# Editing a minibinder against an arthropod ADF-H domain-containing protein

The target was an ADF-H domain-containing protein from Arthropoda.

Target sequence: MSSGVTVSTEAKTVYEEVKKDRKYRYIIYHIKDERVIDVESTGPRDATYADFLEELNKFKTECRYCVFDFPANIPVEGSQDTQSMSVNRLILMRWCPEGARVKQKMLYSSSYEALKRALVGIYKYIQACEFEEASQAAIDDAFRKSGGK

Starting minibinder: SPHLSPAEIQARRNWAENYLRQVQLLEERARRRQQQGQQPGEQTPEARRDAEDLEYLRQQYPNLEEMLRQAIPELRALILEVQRRFREFYASQ

Here is the predicted structure of the unmutated complex.
């Protein structure tokens, strides 16, 4: 279903600057005027995941889409069980807090496929409705499942 | 003949699943308020907001049903579940 929401040129340009140029660590998108997915803010390349979570905590009653260039721990093939390698992987998070209004949750749900189509190269898709689901531990666990046995 | 793309079908699936989730969450919140001693129909800010959101979902039903109908057979199970929950909304009013 198309919500009629489009992805702005700036949203795509800033994504490519993260993916190809590593200019930013993360991007926070919003749906401007219920019509356009656009950049709300970016995080500098030296931002940590904790810095990102502090920004996300400001949106207790509002939905957002977020891209983060995440240092994932991937098990090293042929090594001992406890060894892993950190590699950077792009994640796309749909932040859907319980306190957000239903109209906004529905708009973000119906617009998500358009964004996914525009952002080629996302390694992991995350839906988070509460802070624990967005935690670094939750993301690390998601990468452990897809990256190995 | 033309038909919906896989992306269009997935978008309609996402919307329908989120619709069902929001119904469930609103019902759960109402149940929690009752367990905490709030009277049914009490006009707290939370209860008023939830009633407005539930009315929004009721108003969206015809559009959602039509979009799911256009995606039969792929989304047949979802349309049946959405129809069932809509009847429950109406019966509870």
């Amino acid at each position: 279903m198309s919500s009629g929401v489009t992805v702005s040129t700036e949203a795509k340009t800033v994504y490519e600057e993260v993916k190809k140029d590593r200019k930013y660590r993360y991007i926070i998108y919003h749906i401007k005027d219920e019509r356009v997915i656009d950049v709300e803010s970016t995080g500098p390349r030296d931002a940590t995941y904790a810095d990102f979570l502090e920004e996300l905590n400001k949106f207790k009653t509002e939905c957002r889409y977020c891209v983060f260039d995440f240092p994932a721990n991937i098990p090293v093939e042929g090594s001992q069980d406890t060894q892993s390698m950190s590699v950077n992987r792009l994640i796309l998070m749909r932040w859907c807090p319980e306190g957000a209004r239903v109209k906004q949750k529905m708009l973000y749900s119906s617009s998500y496929e358009a964004l996914k189509r525009a952002l080629v190269g996302i390694y992991k898709y995350i839906q988070a409705c509460e802070f624990e689901e967005a935690s670094q531990a939750a993301i690390d666990d998601a990468f452990r499942k897809s990256g190995g046995k | 003949s033309p038909h919906l793309s896989p992306a269009e079908i997935q978008a309609r699936r996402n919307w329908a699943e989120n619709y069902l989730r929001q119904v469930q969450l609103l019902e759960e919140r109402a149940r929690r308020r009752q367990q905490q001693g709030q009277q049914p129909g009490e006009q707290t800010p939370e209860a008023r907001r939830d009633a407005e959101d539930l009315e929004y979902l009721r108003q969206q039903y015809p559009n959602l049903e039509e979009m799911l109908r256009q995606a039969i057979p792929e989304l047949r199970a979802l349309i049946l579940e959405v129809q069932r929950r809509f009847r429950e909304f109406y019966a509870s009013q």

All structures and outcomes here are a model's predictions, plausible but unverified by measurement.

## R32Q

Predicted engagement of the target by the R32Q variant persisted essentially unchanged. Neither arginine nor glutamine at this helix 1 position held a steady target contact, which probably explains why removing the charge mattered little. The starting design remained the incumbent, the best so far and the base for further edits.

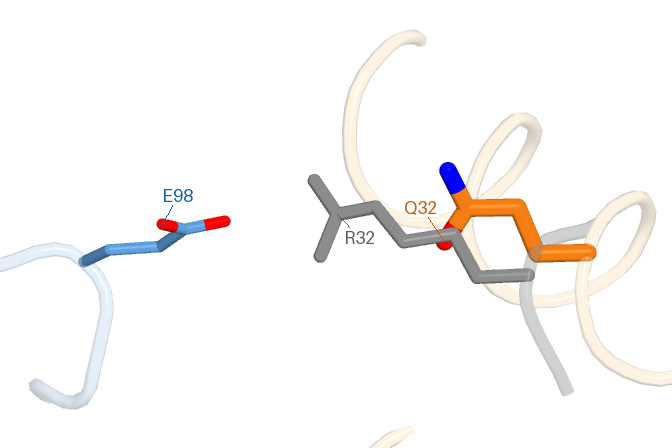
R32Q with target E98, showing the old side chain in gray, the new one in orange and the target residue in blue. The close-ups each come from a single predicted structure, whose polar contacts are dashed; the text counts only contacts that most of the models share.

## L57F

The sequence containing L57F was predicted to bind far more loosely. In helix 2, leucine had rested against target V102. Phenylalanine reached target M106 as well, but binder W15 and M67 lost contact with target M1. The larger ring may have disturbed the surrounding fit despite its longer reach.

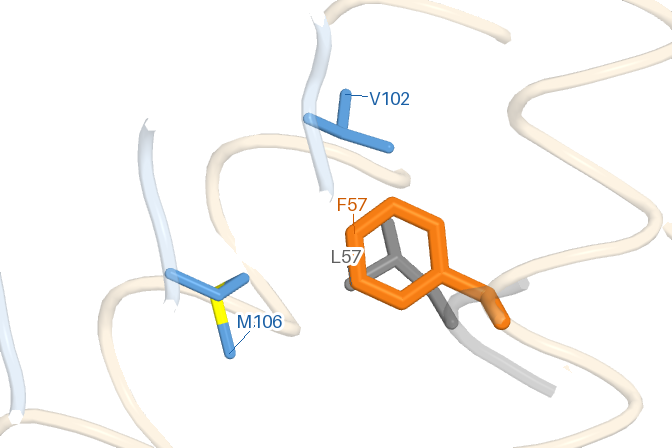
L57F with target V102 and M106.

## N14L/R29Q/L57E

The N14L/R29Q/L57E variant was dropped, with far worse predicted binding. It could not be placed reliably on the target, leaving only the old contacts as clues. In helix 1, N14 had hydrogen-bonded to target S109 and E113, while R29 had only grazed target E98. A leucine side chain cannot form hydrogen bonds, and L57E introduced charge where the binder had met the target's hydrophobic V102. Either could have hurt.

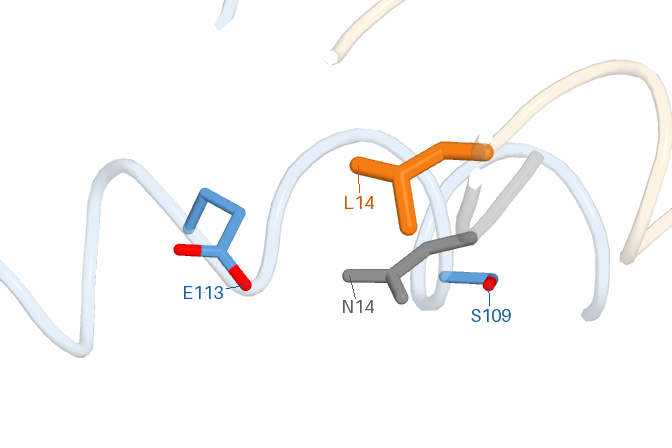
N14L with target S109 and E113.

## D53Y

In silico, the D53Y variant's affinity declined sharply relative to the incumbent, and no dependable binding arrangement emerged. In helix 2, D53 had formed a salt bridge with target R101 and nestled against V102. Tyrosine removed the negative charge and added bulk, both plausible liabilities there.

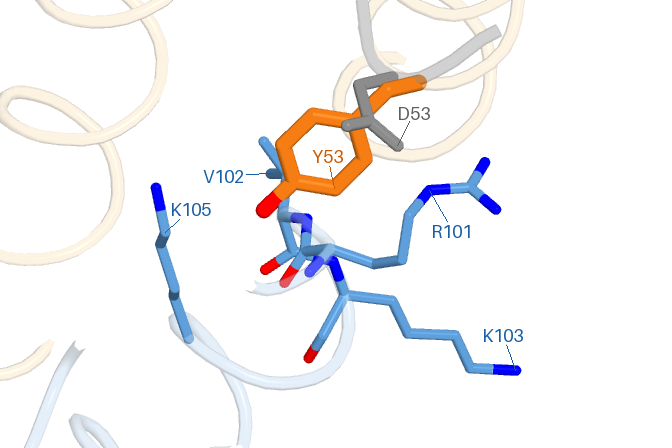
D53Y laid onto the earlier design's pose, with target R101, V102, K103 and K105.

## N18D

Modelled engagement of the target by the N18D variant intensified. This helix 1 residue stayed against target M106 and S109, but exchanged a hydrogen bond to the target's K105 backbone for one to S109 and a salt bridge with R94. Aspartate adds charge with almost no change in size, which probably suited these basic surroundings. N18D became the incumbent.

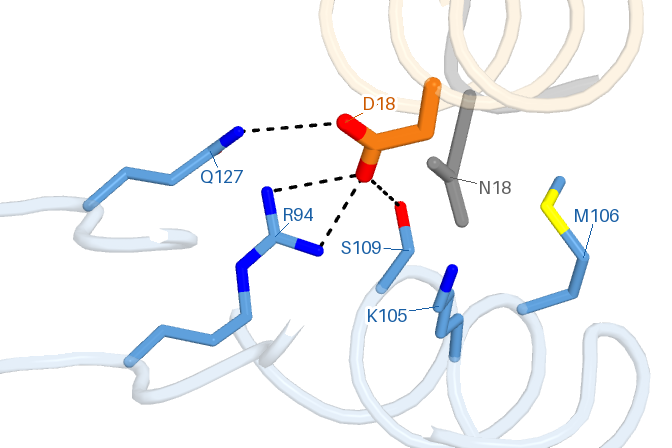
N18D with target R94, K105, M106, S109 and Q127.

## R21E

The sequence containing R21E bound more loosely in the model. In the incumbent, R21 on helix 1 formed a salt bridge with target E98 and lay against C129. Glutamate kept no steady target contact, plausibly because the reversal replaced attraction to E98 with repulsion.

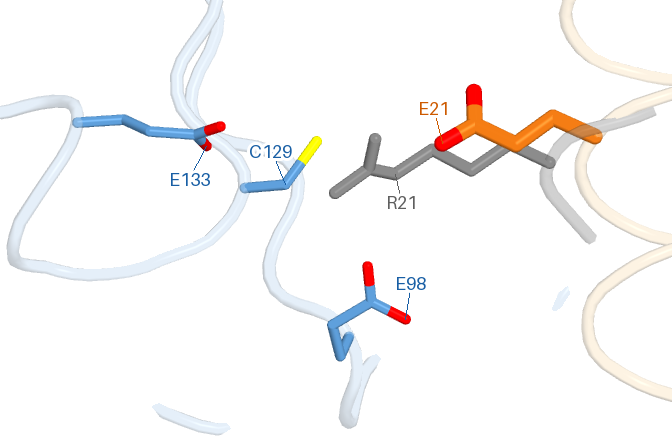
R21E with target E98, C129 and E133.

## D53S

The D53S variant was one to drop: it was expected to bind far worse. Serine retained the contact with target V102 but lost the salt bridge to R101. Since small serine and bulky tyrosine both fared badly here, the missing charge was the simplest shared explanation.

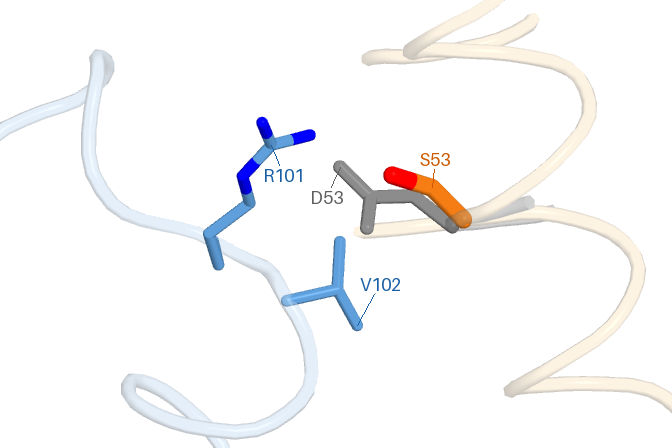
D53S with target R101 and V102.

## D18R/M67F

In silico, the D18R/M67F variant's affinity fell far below the incumbent's. Binder R18 kept the contacts with target M106 and S109 but lost the salt bridge to R94. On helix 2, F67 touched target M1 as methionine had. The binder also shifted, and its A11, Y19 and N63 lost contacts. Positive charge near target R94 and K105 was a likely cause, though M67F could have contributed.

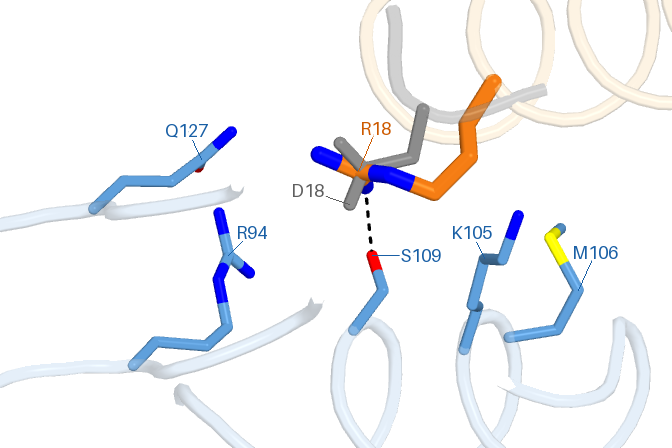
D18R with target R94, K105, M106, S109 and Q127.

## R12Y/R21M/R49A

Predicted engagement by the R12Y/R21M/R49A variant waned greatly. On helix 1, Y12 met target M1 more fully than arginine had, and on helix 2, A49 still touched target R101. Binder M21 stayed against target C129 but lost the salt bridge to E98. That loss echoed R21E, although with three arginines removed together, no single edit could be blamed.

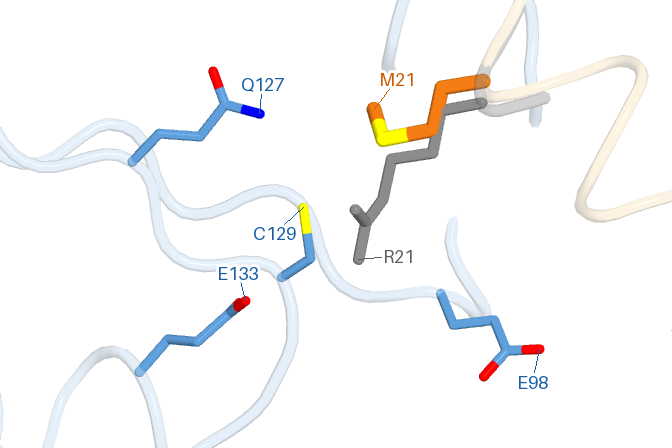
R21M with target E98, Q127, C129 and E133.

## R21E/L25P/D53A

The sequence containing R21E/L25P/D53A was computed to bind far more loosely, and its position on the target was uncertain. The edits removed the side chains that had formed salt bridges with target E98 and R101. Binder L25 had only brushed target E98 and K105, but proline lacks the backbone hydrogen that helices rely on and may have distorted helix 1.

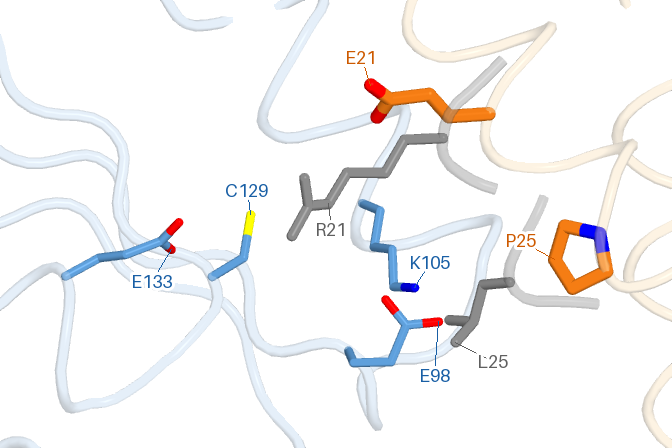
R21E and L25P with target E98, K105, C129 and E133.

## R12Y/R21Y

The R12Y/R21Y variant was set aside, with much poorer predicted binding. Binder Y12 again leaned on target M1, while Y21 replaced the salt bridge to target E98 with a hydrogen bond. Binder D18, though unedited, lost its salt bridge to target R94 and its hydrogen bond to S109. Tyrosine may have been a poor substitute for the charge at position 21, but R12Y was never tested alone.

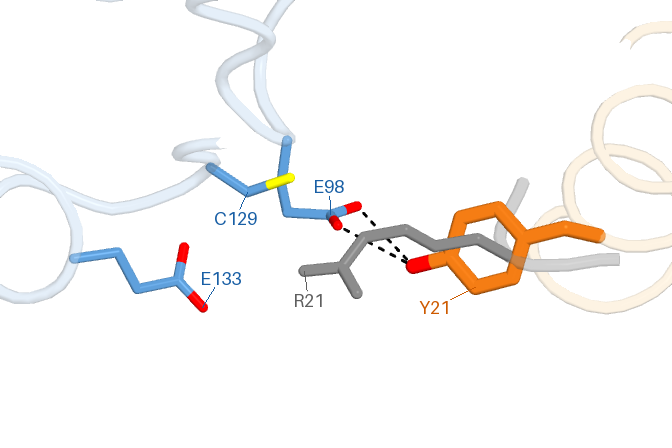
R21Y with target E98, C129 and E133.

## Q22E/R49W

In silico, the Q22E/R49W variant's affinity improved over the incumbent. On helix 1, E22 preserved glutamine's fit against target V102 and K105, and the hydrogen bond to K105 became a salt bridge. Binder W49 only skimmed target R101, where arginine had made fuller contact, while binder W15 gained contact with target S109. The new charge pair was the likelier benefit, though neither edit was isolated. Both joined N18D in the new incumbent.

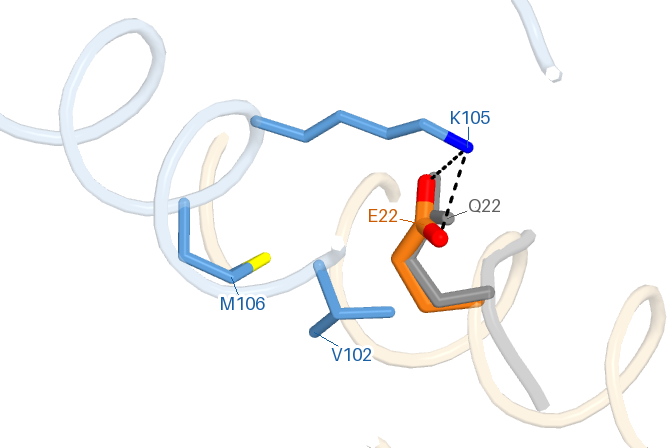
Q22E with target V102, K105 and M106.

## A7S

Computed engagement by the A7S variant stayed about level. Near the start of helix 1, alanine had no steady partner, and serine made only glancing contact with target E113 and R117. Binder N14 gained a hydrogen bond to target E113, while binder W15 lost contact with target S109. These small changes may have balanced out, and the incumbent stood.

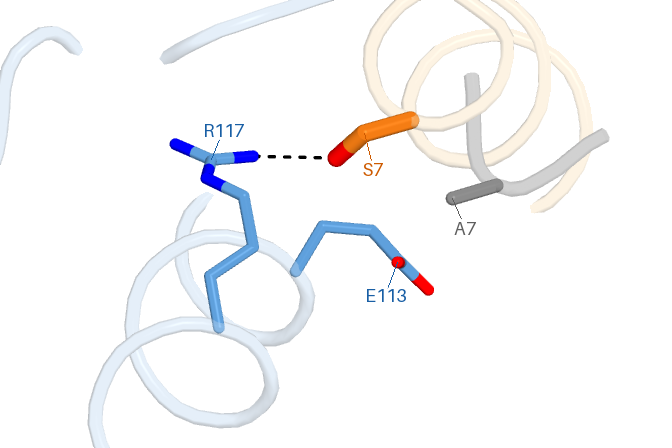
A7S with target E113 and R117.

## E52W

The sequence containing E52W was predicted to hold the target far more loosely. On helix 2, E52 had formed a salt bridge with target R101. Tryptophan hardly reached that residue, and the binder shifted. Together with the edits at position 53, this suggested that R101 was best served by both acidic partners.

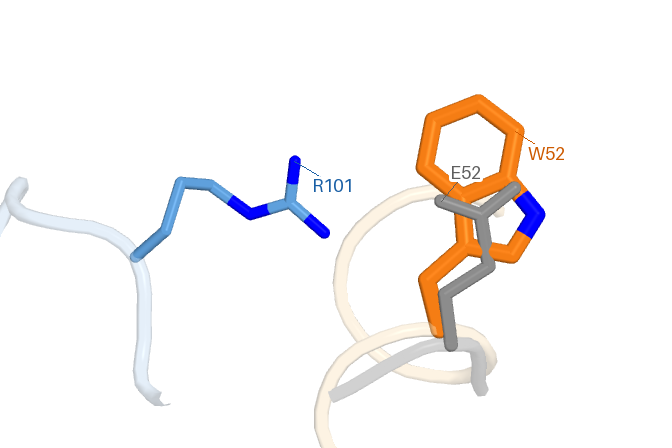
E52W with target R101.

## A7S/D18E/W49R

The A7S/D18E/W49R variant was a keeper, predicted to bind better than the incumbent. Binder S7 now hydrogen-bonded to target R117, and the restored R49 settled against target R101. The longer E18 gave up the salt bridge to target R94 but reached K105, keeping the contacts with M106 and S109. Binder Q10 and N14 also gained contacts with target E113. A7S alone had been neutral, so the benefit presumably came from the other edits or from the combination.

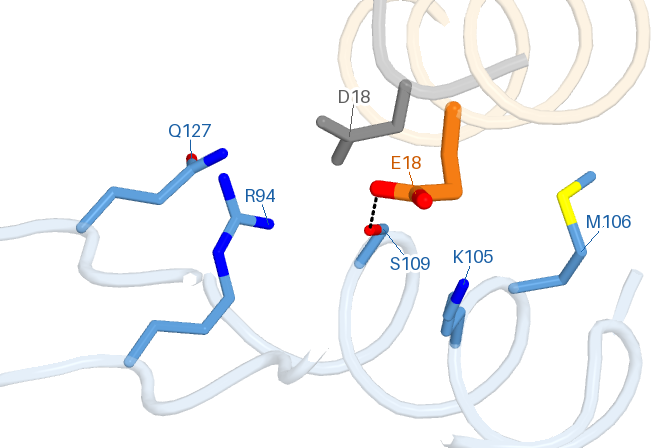
D18E with target R94, K105, M106, S109 and Q127.

## A7S/N18E/Q22E and the target's preferences

That last design was the best overall. It differed from the start by A7S/N18E/Q22E, had a confidently modelled interface and was predicted to bind far better.

Final sequence: SPHLSPSEIQARRNWAEEYLREVQLLEERARRRQQQGQQPGEQTPEARRDAEDLEYLRQQYPNLEEMLRQAIPELRALILEVQRRFREFYASQ

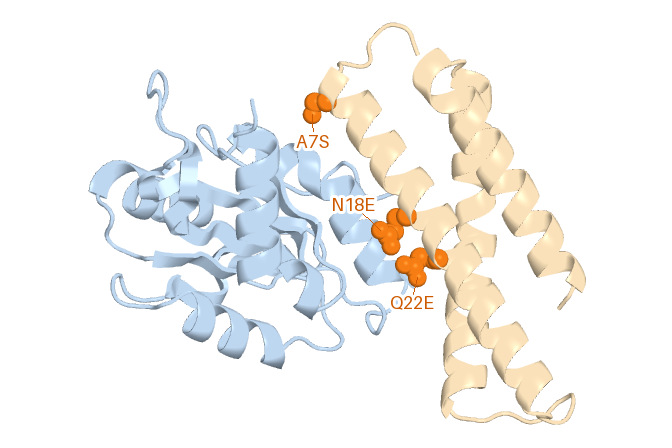
The final complex, with the target in pale blue, the binder in pale orange and the side chains changed from the start as orange spheres.

The predictions favored acidic side chains facing the target's basic residues: binder E52 and D53 at target R101, aspartate or glutamate at binder position 18, and probably E22 at target K105. Arginine was preferred at binder position 21, near target E98, although that salt bridge was not among the final contacts.

Around these charges, binder W15, Y19, Y56 and L57 covered the hydrophobic patch formed by target V102 and M106. Only L57 was varied, and leucine fared best. Binder N14 supplied hydrogen bonds to target S109 and E113, and binder S7 one to target R117.

The predictions argued against removing either acid at binder positions 52 and 53, reversing the charge at 21, or placing a bulky ring at 57. Less certainly, because these edits came only in combinations, they also disfavored positive charge at 18, negative charge at 57 and proline within helix 1.